# Mutating a nanobody against a Pedobacter MmcQ/YjbR family DNA-binding protein

Target sequence: MKAINFNPVDFEPVRQIALQFPDASDSLSHYDTPSIKIKKNLLCRLHENGEWLAVRTDFESRERFLEEYPESCFITPHYKDYPYICLYINSYSRELLKEVLETGFKAITAKKKK

Starting nanobody: QVQLQESGGGLVQPGSSLRLSCAASGFTFSNYPMHWVRQAPGKGPEWVSIISPREGEANYATSVKGRFSISRDNPSKTLYLQMNSLRPEDSAVYYCARKGDGSGSSASIFEAYPYRGQGTQVTVSS

Backbone model:
Amino acid sequence: MKAINFNPVDFEPVRQIALQFPDASDSLSHYDTPSIKIKKNLLCRLHENGEWLAVRTDFESRERFLEEYPESCFITPHYKDYPYICLYINSYSRELLKEVLETGFKAITAKKKK
Amino acid sequence: QVQLQESGGGLVQPGSSLRLSCAASGFTFSNYPMHWVRQAPGKGPEWVSIISPREGEANYATSVKGRFSISRDNPSKTLYLQMNSLRPEDSAVYYCARKGDGSGSSASIFEAYPYRGQGTQVTVSS
């Protein structure tokens, strides 16, 4: 069984952190998996395979996370040119998750501050 | 209850290959990403590789990328590490590992990976 295989409980740590951000809301992704948006911009979603989160970043921060936390962070070829990072479910700390989500929030909102 | 048993180490020459195995029991193996960590004599432990539970998404420390390949067989609850082009600096005890749930920060690799076996020795000597 390959198409959709996820546990919604794996998204609860994301919800506890990200719903505290201004303008954050619960949403569902294209495959009906949990996601968080900041207004209309995707911050984070649980991948439909249930094995990782996809989280918005900026490219500079993404490279730092990939170097510092290779046991928790990766990208697929799909994300080469999109500013997202993947976090393995059950292999990241709450501290790392919070840092990545805060980075994504800042990346989403930074353009509005110009 | 979590039990992990590594095997397949040995004494080899530089440039050789080895395949490590790890038998897992006492938990639902297919629900967890699995890792390899290693410790060389006189050095701190080093994370080596991760593989995702079912999709096979893997990552590696820069020191082994391109030479090592992690894999798993969920029906047999077995984790593997294929090590090619071995160098003397790869000499270490290799541990199969599952990351802890970690309510606090960990200062060391071994604190972050409390579920480990006894390890298997790999020695690469000229």

The site combines two target strand residues, Trp52 and Tyr88, with loops around Glu51, Pro70 to Phe74, and Asn90 to Ser91. The nanobody's CDR2 lies against Glu51 and the aromatic side chains, its CDR1 and CDR3 meet the Ser91 loop, and its framework Trp47 rests on Pro70 and Glu71. Numbering runs sequentially along each chain and follows no antibody scheme.

All structures and effects on binding here are computed, not measured. Each variant is compared with its parent, the best nanobody up to that point.

## Pro53→Arg/Ser108→Lys

With Pro53→Arg in CDR2 and Ser108→Lys in CDR3, predicted affinity rises. Pro53 simply packs against target Glu51, whereas arginine forms salt bridges with Asp10 and Glu51, hydrogen-bonds to the Gly50 backbone and touches Ile89. Nanobody Ser52 and Glu55 lose hydrogen bonds to Glu51. Position 108 makes no lasting contact before or after, but the mutations arrive together, so neither can be credited alone. This variant becomes the parent.

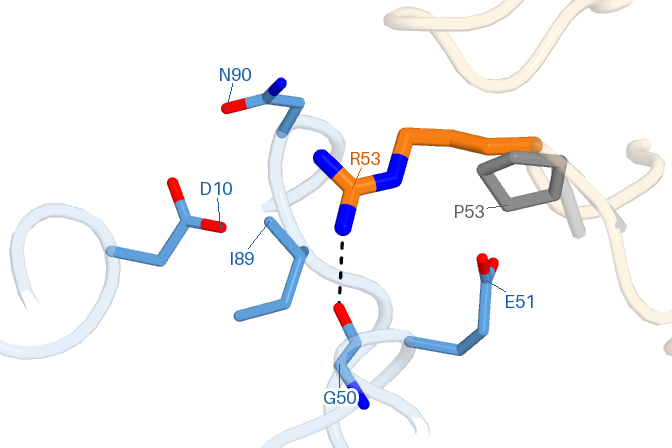
Pro53→Arg, with the old side chain gray, the new one orange, and target Asp10, Gly50, Glu51, Ile89 and Asn90 blue. Dashes in these pictures mark polar contacts in a single prediction; the text counts only contacts that most of the models share.

## Ser52→Arg

Ser52→Arg in CDR2 is predicted to impair binding severely. The small serine sits against target Tyr88, and with arginine the nanobody cannot be placed confidently. There is probably too little room for a long side chain.

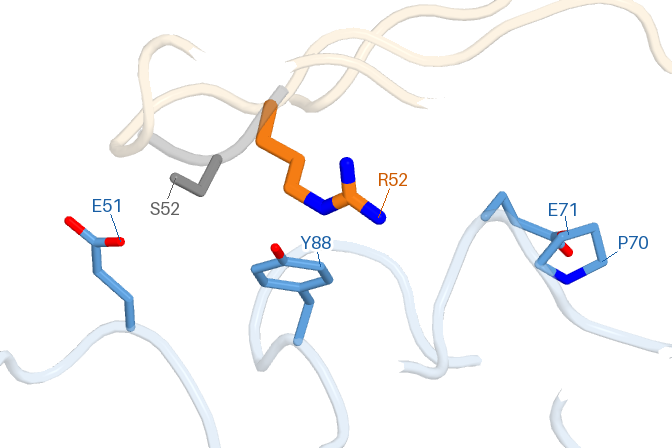
Ser52→Arg near target Glu51, Pro70, Glu71 and Tyr88.

## Ile50→Tyr

Ile50→Tyr in CDR2 underperforms badly in silico. Isoleucine offers a nonpolar surface to target Tyr88. The variant has no reliable pose, suggesting that a rigid ring does not fit the same space.

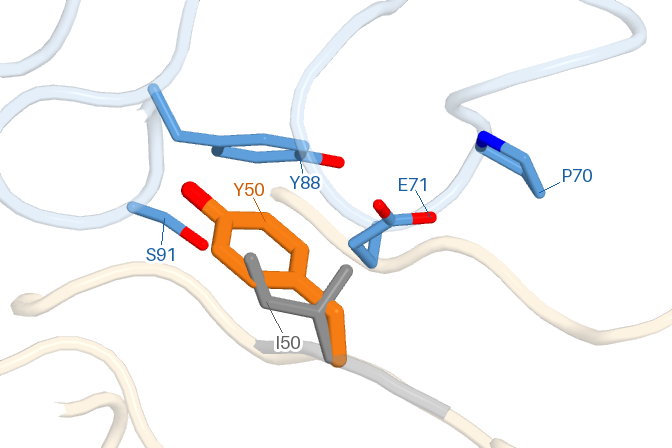
Ile50→Tyr, overlaid on the parent's pose, with target Pro70, Glu71, Tyr88 and Ser91.

## Ser52→Val

Predicted affinity falls steeply with Ser52→Val, and the binding geometry becomes uncertain. Valine is only modestly larger than serine, but it is branched and lacks the hydroxyl. Together with the arginine result, this points to a need for a small polar residue beside target Tyr88.

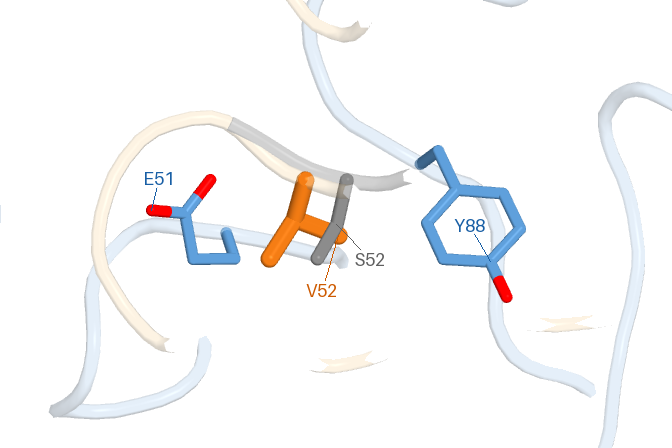
Ser52→Val beside target Glu51 and Tyr88.

## Arg54→Asn

Arg54→Asn in CDR2 lowers predicted affinity. Arginine forms a salt bridge with target Glu51 and hydrogen-bonds to the backbones of Asn5 and Asn49. Asparagine keeps only the packing and main-chain hydrogen bond with Glu51, and nanobody Arg53 also loses its bridge to that residue. Both reach and charge appear useful.

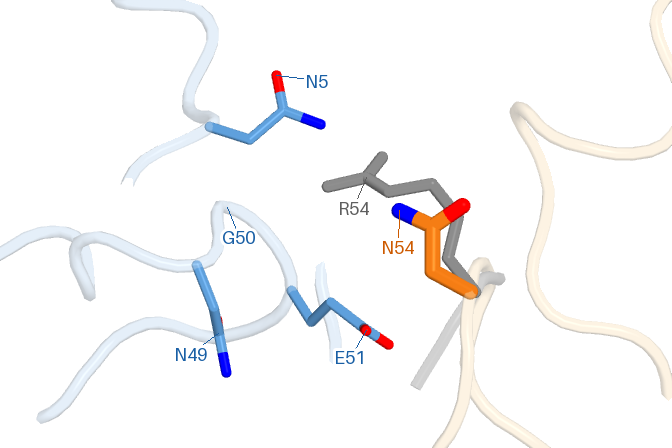
Arg54→Asn with target Asn5, Asn49, Gly50 and Glu51.

## Arg53→Tyr

The Arg53→Tyr variant falls far below its parent in silico and yields no dependable complex. Tyrosine cannot reproduce the salt bridges to target Asp10 and Glu51. Uncharged proline is tolerated here, however, so the ring's bulk is the likelier problem.

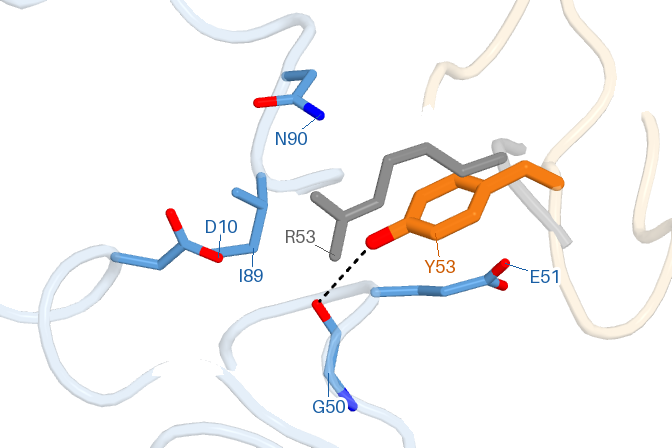
Arg53→Tyr among target Asp10, Gly50, Glu51, Ile89 and Asn90.

## Ser103→Asn

Ser103→Asn in CDR3 leaves predicted affinity essentially unchanged. Serine grazes target Glu95, while asparagine hydrogen-bonds to Arg94. A bond at the rim may do little more than replace one to water. The mutation is not kept.

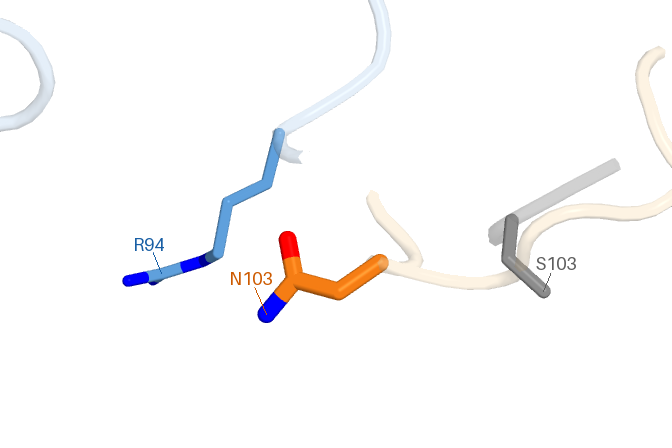
Ser103→Asn and target Arg94, with the parent overlaid on the variant's pose.

## Lys99→Pro

Lys99→Pro in CDR3 causes a large drop in predicted affinity. Lysine packs against target Ser91 and hydrogen-bonds to its backbone and to Ser72. Proline can donate neither bond and may distort the base of CDR3, which could explain why no convincing pose emerges.

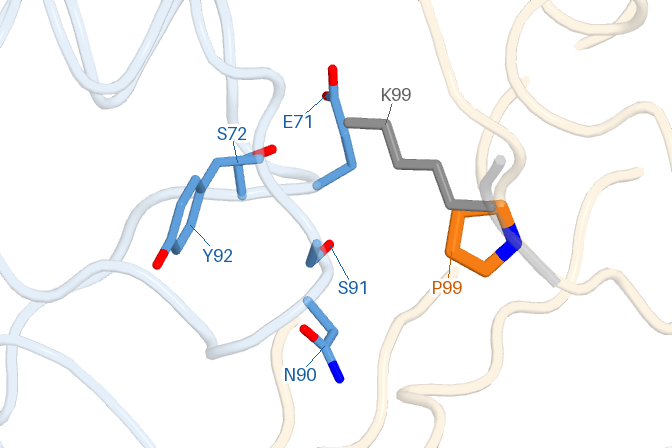
Lys99→Pro facing target Glu71, Ser72, Asn90, Ser91 and Tyr92.

## Pro33→Phe

Pro33→Phe in CDR1 is predicted to weaken binding greatly. The compact proline lies against target Asn90 and Ser91. Phenylalanine leaves the complex poorly defined, presumably because it crowds this loop.

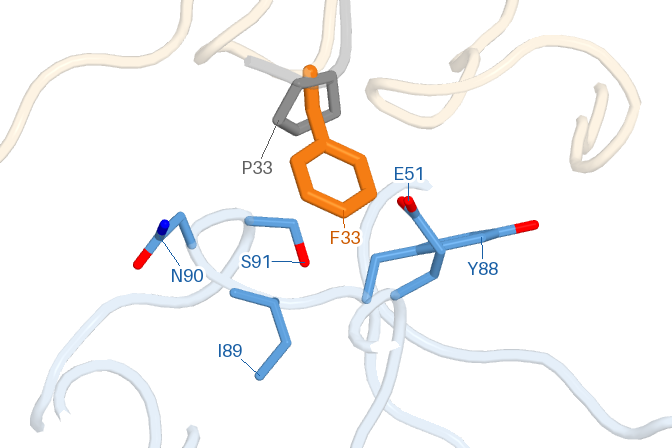
Pro33→Phe with target Glu51 and Tyr88 through Ser91.

## Arg54→Lys/Lys99→Met

Together, Arg54→Lys and Lys99→Met underperform by a wide margin in silico, with no trustworthy pose. Lysine at 54 retains the charge facing target Glu51 but has less hydrogen-bonding capacity. Methionine at 99 lacks the amine for bonding to target Ser72 and Ser91. Either change, or both, could be responsible.

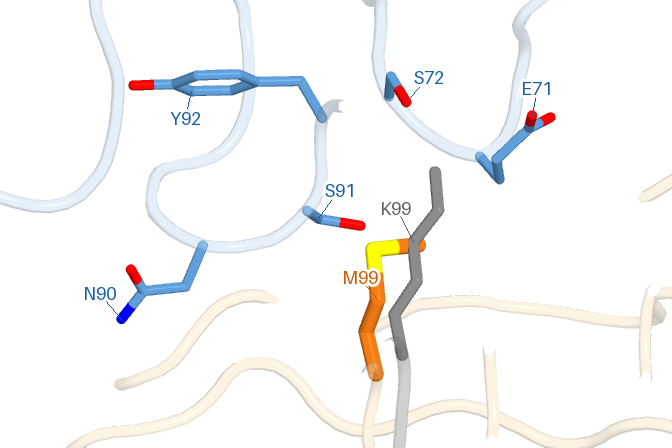
Lys99→Met near target Glu71, Ser72, Asn90, Ser91 and Tyr92.

## Glu57→Val

Glu57→Val in CDR2 is predicted to improve binding. Glutamate lies against target Trp52 and Phe74, while valine contacts Phe74 and Tyr88. A small hydrophobic side chain plausibly suits this aromatic patch better than a carboxylate, which is costly to remove from water. Val57 joins Arg53 and Lys108 in the new parent.

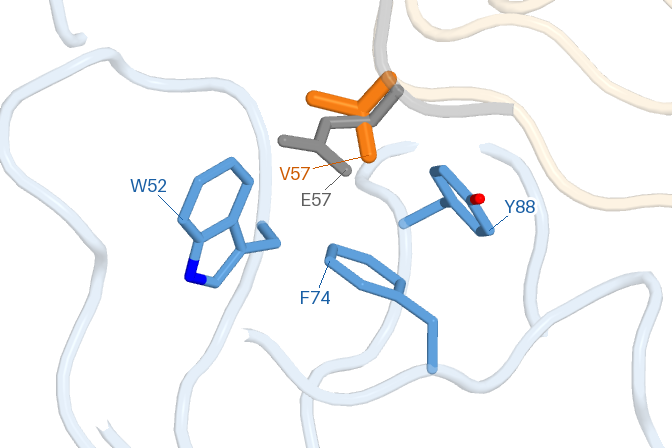
Glu57→Val against target Trp52, Phe74 and Tyr88.

## His35→Val/Ile50→Phe

With His35→Val in CDR1 and Ile50→Phe in CDR2, predicted affinity falls sharply and the nanobody's placement becomes unclear. Valine cannot make histidine's hydrogen bond to target Ser91, and phenylalanine adds bulk beside Tyr88. The earlier tyrosine at 50 makes the ring suspect, but the two effects are not separated.

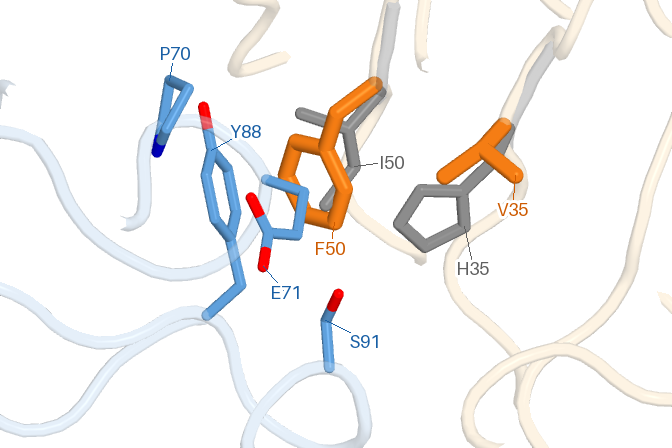
His35→Val/Ile50→Phe, overlaid on the parent's pose, with target Pro70, Glu71, Tyr88 and Ser91.

## Asn59→Pro

Asn59→Pro in CDR2 strongly impairs predicted binding, leaving no well-defined pose. Asparagine hydrogen-bonds to the target backbone at Pro70 and Cys73. Proline removes the amide and constrains the nanobody's own backbone, and both changes may contribute.

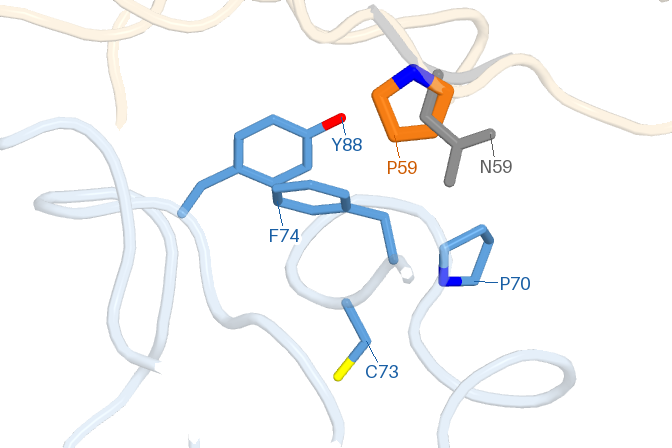
Asn59→Pro, overlaid on the parent's pose, with target Pro70, Cys73, Phe74 and Tyr88.

## Gly102→Thr

Gly102→Thr in CDR3 performs about as well as the parent in silico. Both residues only brush target Ser93, so the added side chain seems to find nothing to grip. Glycine stays.

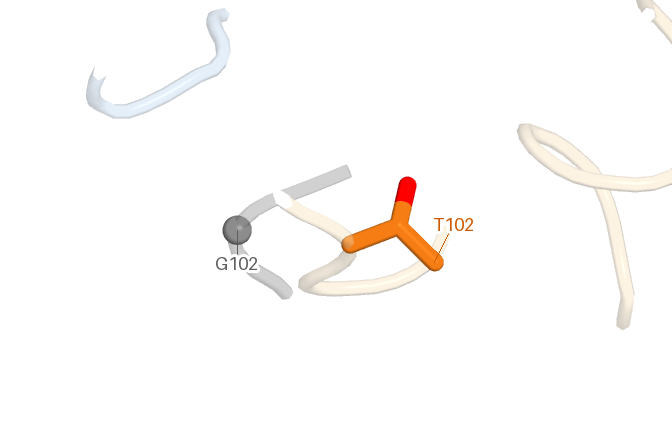
Gly102→Thr, with no target residue close enough to be drawn.

## Val57→Tyr/Lys99→Val

Combining Val57→Tyr with Lys99→Val greatly reduces predicted affinity, and no reliable complex results. Tyrosine may overfill the space by target Phe74 and Tyr88, although this is not tested alone. Valine at 99 cannot supply lysine's side-chain hydrogen bonds, and every variant replacing that lysine has fared poorly.

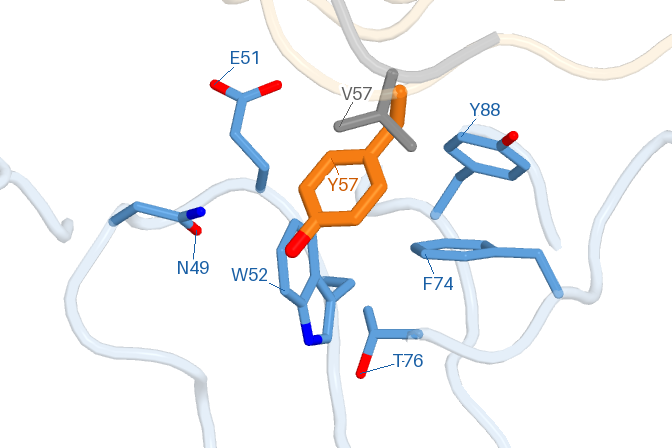
Val57→Tyr, overlaid on the parent's pose, with target residues including Trp52, Phe74 and Tyr88.

## Ala58→Phe

Ala58→Phe in CDR2 underperforms heavily in silico. Like alanine, the ring makes only glancing contact with target Tyr88. Nanobody Asn59 loses its bond to the target Cys73 backbone, while nanobody Lys99 gains a salt bridge to Glu71. A local shift is plausible, but these contacts hardly explain so large a loss.

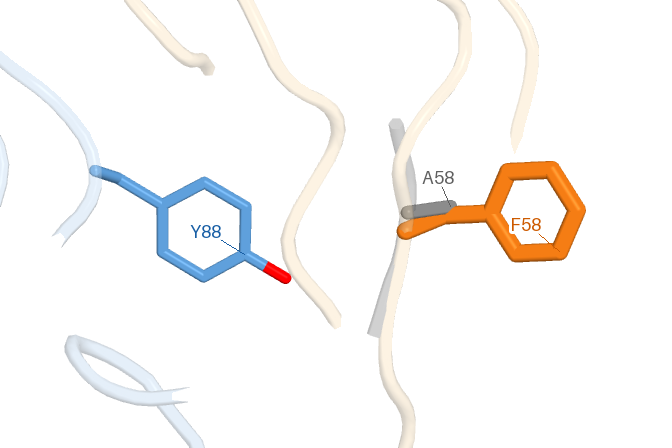
Ala58→Phe beside target Tyr88.

## Tyr113→Leu

Predicted affinity falls with Tyr113→Leu in CDR3. Tyrosine scarcely reaches target Glu71, and leucine makes no persistent contact. However, nanobody His35 loses its hydrogen bond to target Ser91, and Lys99 loses those to Ser72 and Ser91. The tyrosine may therefore act indirectly, holding these side chains in position.

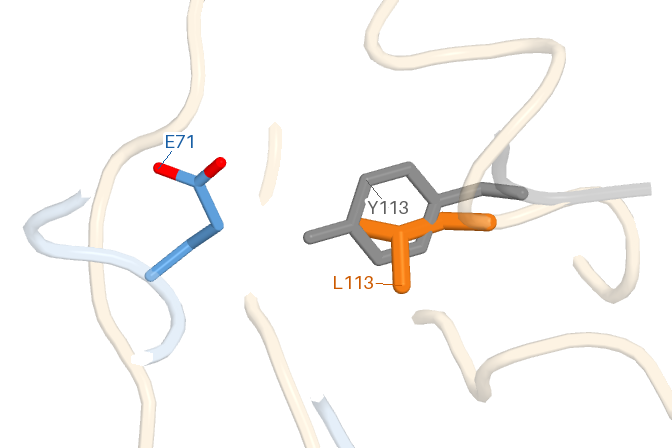
Tyr113→Leu near target Glu71.

## Ile50→Asn

Ile50→Asn is predicted to impair binding drastically. A polar amide replaces the hydrocarbon against target Tyr88, and the pose becomes uncertain. Since tyrosine also does poorly, position 50 seems to need both moderate size and nonpolar character.

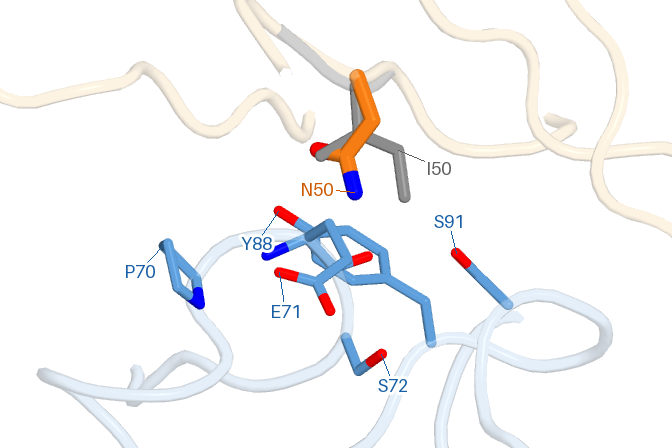
Ile50→Asn, overlaid on the parent's pose, with target Pro70 through Ser72, Tyr88 and Ser91.

## Arg53→Pro

Arg53→Pro, which restores the starting residue, outperforms the parent in silico and is kept. Arginine's salt bridges and hydrogen bonds give way to simple packing against target Glu51, and nanobody Asn31 and Lys99 lose bonds to target Asn90 and Ser72, respectively. In return, nanobody Glu55 regains its backbone hydrogen bond to Glu51, and Val57 reaches target Trp52.

Proline may hold CDR2 in a shape worth more than the salt bridges. The gain from Pro53→Arg/Ser108→Lys could thus have come from Lys108, or the preference at 53 could depend on residue 57.

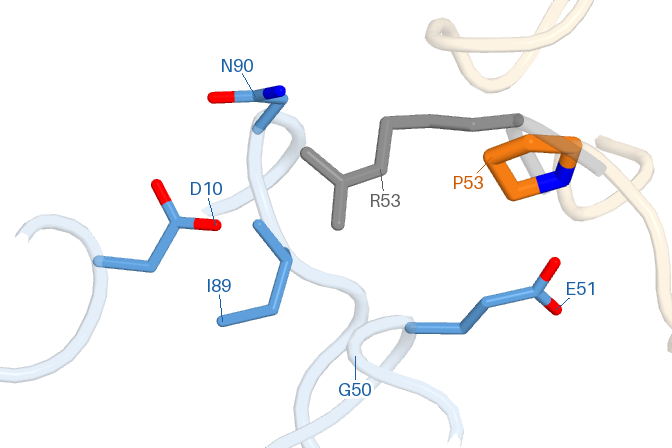
Arg53→Pro with target Asp10, Gly50, Glu51, Ile89 and Asn90.

## Glu57→Val/Ser108→Lys

The best design differs from the start by Glu57→Val/Ser108→Lys. Its predicted affinity is far higher, and its interface is modelled with confidence. Val57 packs against target Trp52, Phe74 and Tyr88 and makes a backbone hydrogen bond to Tyr88. Direct contacts do not explain any contribution from Lys108.

Final nanobody: QVQLQESGGGLVQPGSSLRLSCAASGFTFSNYPMHWVRQAPGKGPEWVSIISPREGVANYATSVKGRFSISRDNPSKTLYLQMNSLRPEDSAVYYCARKGDGSGSSAKIFEAYPYRGQGTQVTVSS

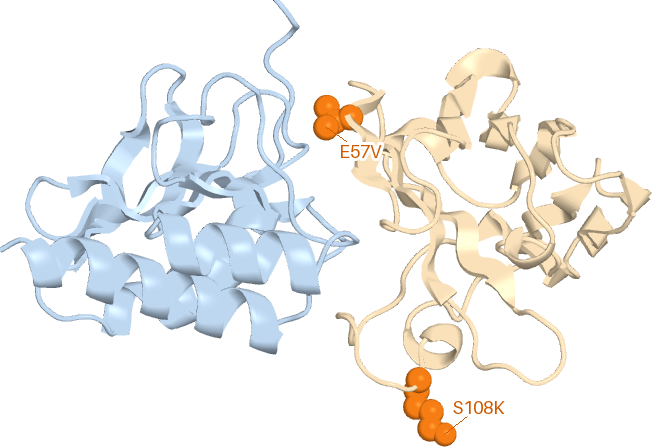
The final complex, with the target pale blue, the nanobody pale orange, and its Val57 and Lys108 side chains as orange spheres.

The predictions favor a binder that covers the target's aromatic patch with compact aliphatic residues, Ile50 and Val57, alongside a small polar Ser52. Around target Glu51, they favor Pro53 and a long, positive Arg54, with Glu55 adding a backbone hydrogen bond. Nanobody Asn59 supplies an amide for the target backbone at Pro70 and Cys73, near the packing of framework Trp47. At the target's Ser91 loop, the preferred arrangement has a compact Pro33 and the hydrogen-bonding His35 and Lys99, apparently supported by Tyr113.

The predictions disfavor aromatic rings at nanobody positions 33, 50, 53 and 58, a polar residue at 50, larger residues at 52, and proline at 59 or 99. The modest changes tried at 102 and 103 make little difference. Overall, close fit appears to matter more at this site than additional polar contacts.